# A minibinder against an MdcG-domain protein from Phascolarctobacterium

The target is a Phascolarctobacterium protein containing a phosphoribosyl-dephospho-CoA transferase MdcG C-terminal domain. The sequence used here may cover only one domain.

Target sequence: MDKTQLKRHDLVYPSSIGRARLKQVFLNELTGEKAFLAADIFRADSVIPGIVRRAEVLSADVIPLGFVHPQLCEGRRLRLTAELEVGEAVKLKRPYELAAAEFKVSTNCLAAAQAACSYAAERRLKLGILGSAGLEIATGLPFTNSESDLDLLITGLSLQQLQEVDTELQAIGKKFQVDIDLETELINGYGIKAAELFQPTQTVLGKSLQDVQILKKKTVVEILSQEA

The site spans helices, strands and loops. It includes a basic patch of arginines and lysines, exposed hydrophobic strand residues, and a helical surface bearing acidic side chains. The binder is a helical miniprotein of 81 residues.

Starting binder: MRRFRFRDFFGENFEVLAYEVLEDFLENQEDLTEEQKEKMRKKFKQLSKEEKEEVVRLMFAVMDEDDFDDQVLSMIERFLN

All structures here are computed, and every statement about binding rests on a prediction for the interface rather than a measurement. Each design is compared with the parent sequence, meaning the best one so far.

## The N-terminal loop and helix 4

The first design has proline in place of binder Arg7 and aspartate in place of Val72, and predicted binding is weaker. Arg7 forms a salt bridge with target Asp166, lies against Gln170 and Ala195, and makes a backbone hydrogen bond to Gln199; proline only grazes Gln199. In helix 4, aspartate gives up valine's hydrophobic contact with target Val212. Either loss could be responsible, and neither change is kept.

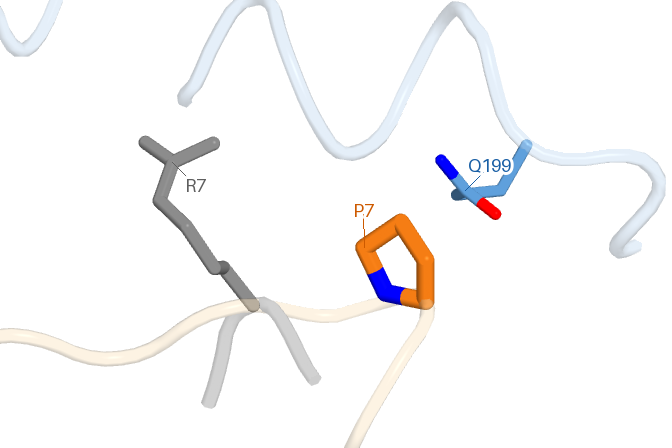
Proline in place of Arg7 near target Gln199, with the old binder laid onto the new pose, the old side chain gray, the new one orange and the target blue. Here and below, any dashes link polar atoms that lie close in one sampled model; the text counts only contacts that most of the models share.

Tyrosine in place of Phe6, together with aspartate in place of Arg7, is predicted to impair binding. Tyrosine keeps the ring's contacts with target Ala195 and Glu196 and adds Gln199. Aspartate loses the bridge to target Asp166 and brings negative charge toward an acidic surface, making it the likelier cause, although the two changes are not tested separately.

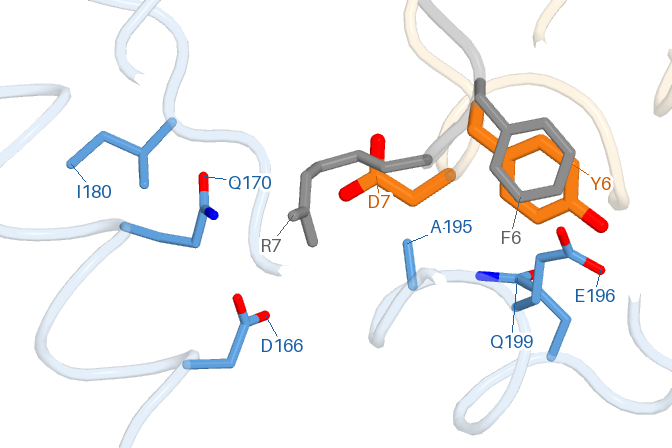
Tyrosine in place of Phe6 and aspartate in place of Arg7, with target Asp166, Gln170, Ala195, Glu196 and Gln199.

With aspartate in place of Phe79, predicted affinity decreases. The helix 4 phenylalanine rests on target Ile214, whereas aspartate finds no lasting partner, and binder Met75 also slips off Ile214. A short, charged side chain is probably poor cover for this hydrophobic strand residue.

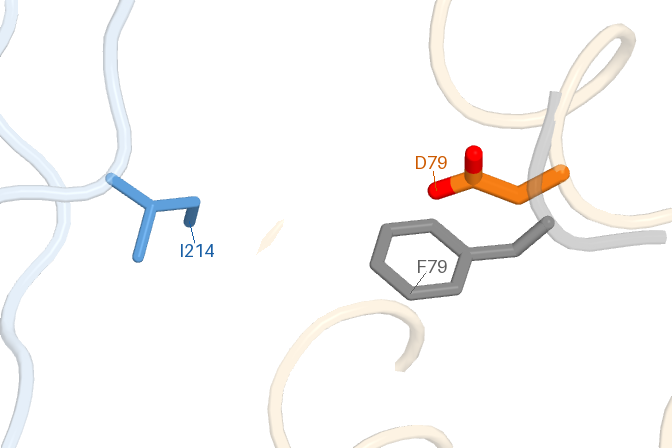
Aspartate in place of Phe79, beside target Ile214.

## Helix 3, the acidic loop and its surroundings

Serine in place of Asp64, in helix 3, is computed to be unfavorable. Aspartate pairs with target Lys193, while the neutral serine hardly reaches it. Binder Asp67, Phe68 and Phe79 also lose some packing, suggesting that this salt bridge helps seat the wider interface.

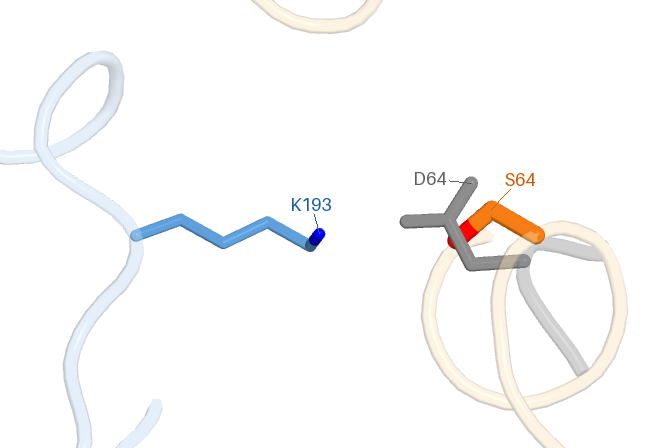
Serine in place of Asp64, beside target Lys193.

Leucine in place of Glu54 leaves predicted binding about the same. Both side chains reach from helix 3 to target Ile214. Elsewhere, binder Glu30 gains a salt bridge to target Arg76, while binder Arg57 and Phe79 lose hydrophobic contacts. These shifts may cancel, and the parent sequence stays as it is.

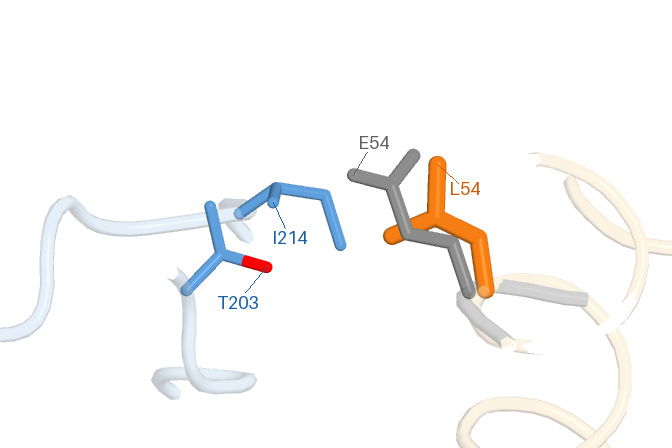
Leucine in place of Glu54, with target Thr203 and Ile214.

Aspartate in place of Glu65 makes little difference to predicted affinity. This loop position keeps its backbone hydrogen bond to target Arg79, and the shorter acid adds packing and a salt bridge there. However, binder Asp67 loses its own hydrogen bond to Arg79 and its packing against target Lys207, perhaps offsetting the gain. The parent sequence is retained.

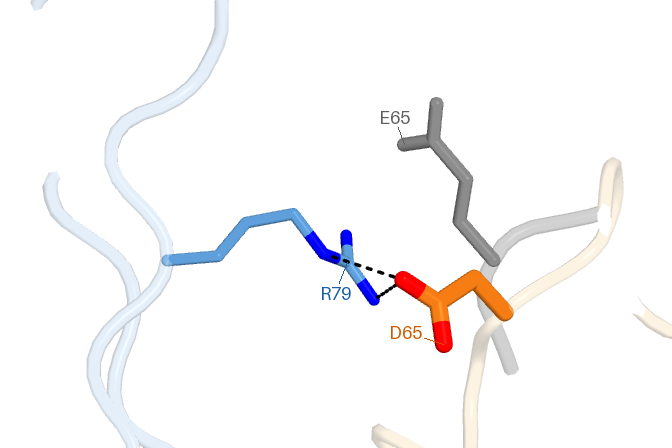
Aspartate in place of Glu65, beside target Arg79.

A design with methionine in place of Gln71 is inferior by the score. In helix 4, glutamine lies against target Asp211 and Val212; methionine keeps Asp211 but trades Val212 for Arg54. A polar amide may suit these charged neighbors better than a thioether does.

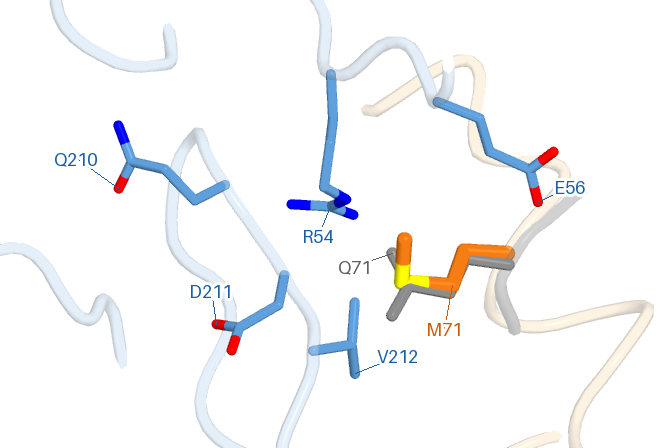
Methionine in place of Gln71, with target Arg54, Asp211 and Val212.

Isoleucine in place of Phe10 and lysine in place of Asp66 together weaken predicted binding. Either residue at position 10 only brushes the target loop from Gln199 to Thr201. Asp66 sits near a like charge, target Asp151, and lysine turns that pairing into a salt bridge, but it also approaches target Lys193. One repulsion may simply replace another, though an effect of isoleucine cannot be excluded.

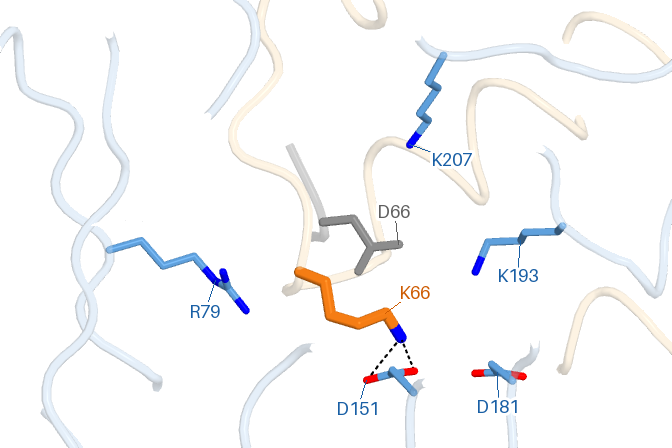
Lysine in place of Asp66, among target Arg79, Asp151, Asp181, Lys193 and Lys207.

The next design combines lysine in place of Glu54 with leucine in place of Val72, and predicted affinity decreases. Both positions keep their target partners, Ile214 and Val212 respectively. Binder Phe79 leaves Ile214, but it does so with leucine at position 54 too, at no net cost. The contacts do not explain this result.

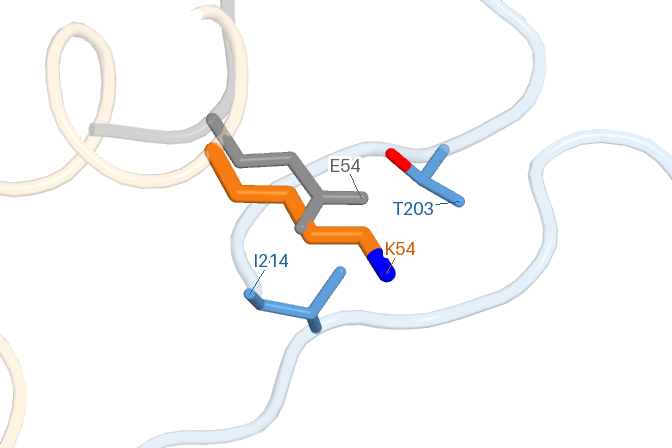
Lysine in place of Glu54, with target Thr203 and Ile214.

Isoleucine in place of Phe68 is predicted to impair binding. The ring projects from the acidic loop into a pocket formed by target Arg53, Gly66, Val68, Arg79 and Thr81. Isoleucine merely skims Arg53, and the loop loses its backbone hydrogen bonds to Arg79, although new salt bridges form. Hydrophobicity alone seems insufficient: the pocket probably needs the ring's reach and flat shape.

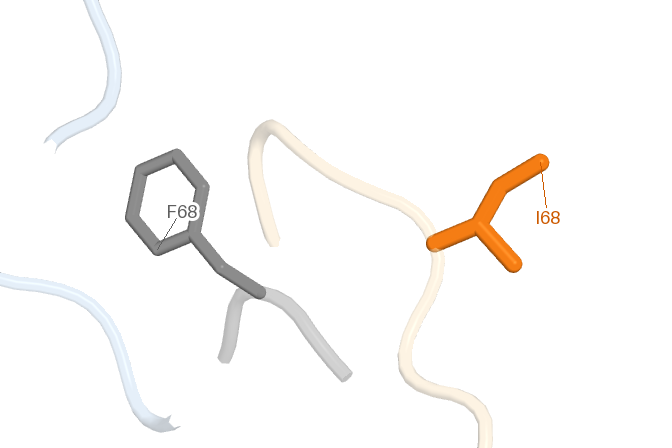
Isoleucine in place of Phe68, with the old binder laid onto the new pose.

## Helix 3 along the target strands

With leucine in place of Arg57, predicted binding is much stronger. Arginine forms a salt bridge with target Glu196, hydrogen-bonds to Thr203 and lies against Val204 and Leu205. Leucine keeps only the packing against Glu196, but binder Phe6, Phe10 and Glu53 now settle onto target Gln199, Pro200 and Thr201, respectively. A smaller nonpolar residue may let the surrounding surfaces close while avoiding the cost of partly burying a charge. This design becomes the parent sequence.

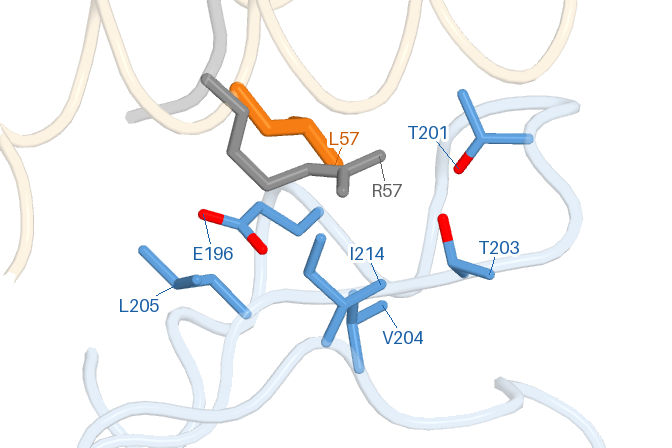
Leucine in place of Arg57, with target Glu196, Thr201, Thr203, Val204 and Leu205.

Histidine in place of the new Leu57 is computed to be strongly unfavorable. It still touches target Glu196, but binder Glu54 loses the hydrogen bond and packing it has with target Thr203 in the parent sequence. Since arginine and histidine both trail leucine, this position appears to prefer a compact aliphatic side chain to a polar one. Leucine stays.

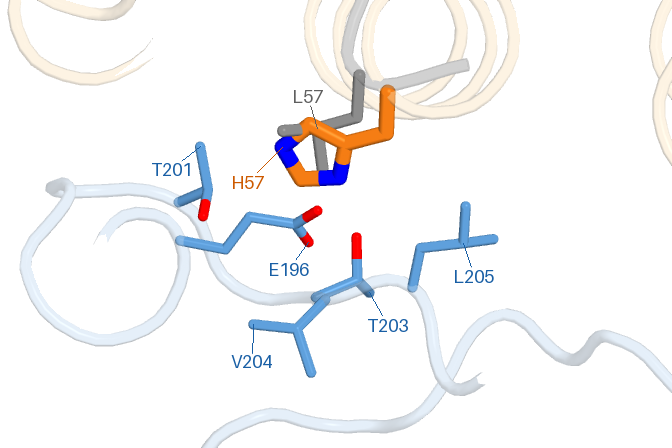
Histidine in place of Leu57, with target Glu196, Thr201, Thr203, Val204 and Leu205.

## Charged contacts around the site

Glutamine in place of Glu53, paired with tryptophan in place of Asp69, lowers predicted affinity sharply. In the parent sequence, Glu53 in helix 3 meets target Thr201, and Asp69 in the loop forms a salt bridge with target Arg54. The altered binder cannot be placed reliably on the target, so its contacts are unknown. Exchanging a charge pair for a bulky ring is a plausible cause, but neither change is isolated.

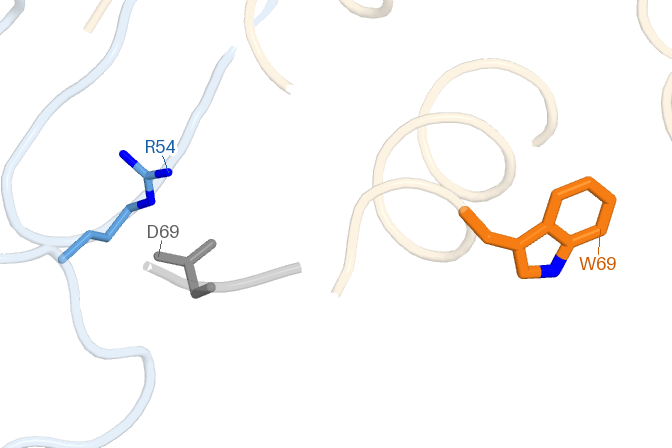
Tryptophan in place of Asp69 near target Arg54, with the variant laid onto the earlier design's pose.

A design with aspartate in place of Asn13 and aspartate in place of Glu65 is superior by the score. Loop position 13 has no lasting target contact before or after. Glu65 has none in this parent sequence either, whereas Asp65 engages target Arg79 through a salt bridge, packing and a backbone hydrogen bond, this time without losses elsewhere. That may explain the gain, but Asp65 alone is neutral in the starting binder, so Asp13 or the Leu57 background may matter. Both changes join the parent sequence.

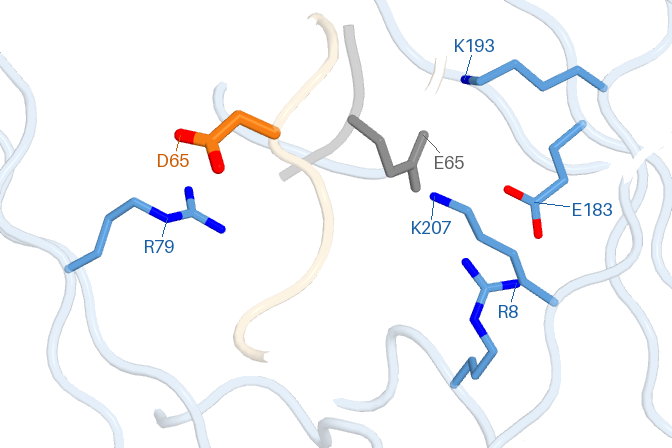
Aspartate in place of Glu65, among target Arg8, Arg79, Glu183, Lys193 and Lys207.

With glutamate in place of Arg7 and arginine in place of Lys43, predicted binding is weaker. Position 43, in helix 2, makes no steady contact with the target in either form. Glutamate loses the bridge to target Asp166 and the packing against Gln170 and Ala195, so the charge reversal is the more probable cause. Neither change is kept.

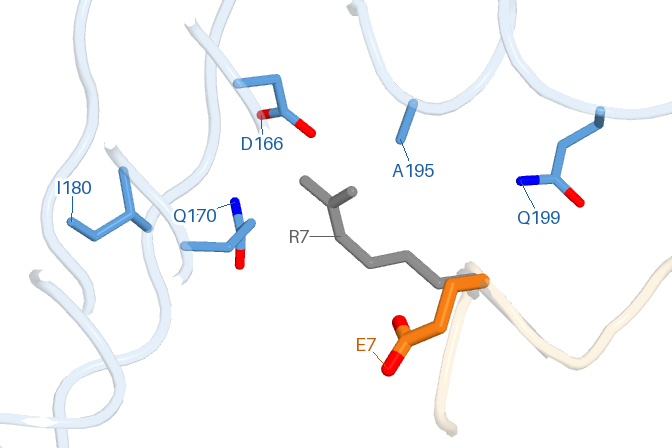
Glutamate in place of Arg7, with target Asp166, Gln170, Ala195 and Gln199.

## The whole interface

The best design carries aspartate in place of Asn13, leucine in place of Arg57 and aspartate in place of Glu65. Its predicted binding is much stronger than the starting binder's, and its interface is modelled with confidence.

Final binder: MRRFRFRDFFGEDFEVLAYEVLEDFLENQEDLTEEQKEKMRKKFKQLSKEEKEEVVLLMFAVMDDDDFDDQVLSMIERFLN

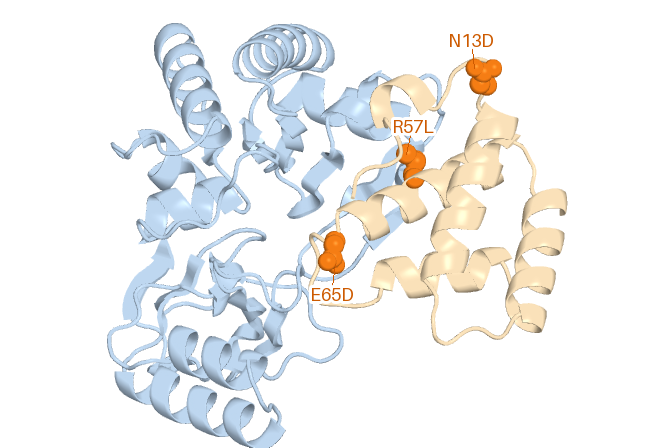
The final complex, with the target pale blue, the binder pale orange and the side chains that differ from the start as orange spheres.

Against the target's basic patch, the predictions favor acidic side chains around an aromatic anchor. Binder Phe68 fills the pocket by target Gly66 and Val68. Binder Asp64 pairs with target Lys193, Asp65 with Arg79, Asp67 with Arg54 and Lys207, and Asp69 with Arg54. Single changes support Phe68 and Asp64 most directly.

Along the target's strands, the predictions favor leucine at binder position 57, polar glutamine at 71, and hydrophobic Val72, Met75 and Phe79 over target Val212 and Ile214. They also appear to favor binder Arg7 opposite target Asp166, although every replacement there comes with a second change.

The predictions argue against arginine or histidine at binder position 57, acids on the hydrophobic face of helix 4, and removing the ring at 68 or the charge at 64. A salt bridge alone does not assure stronger predicted binding: the largest gain gives one up while the neighboring residues make new contacts with the target.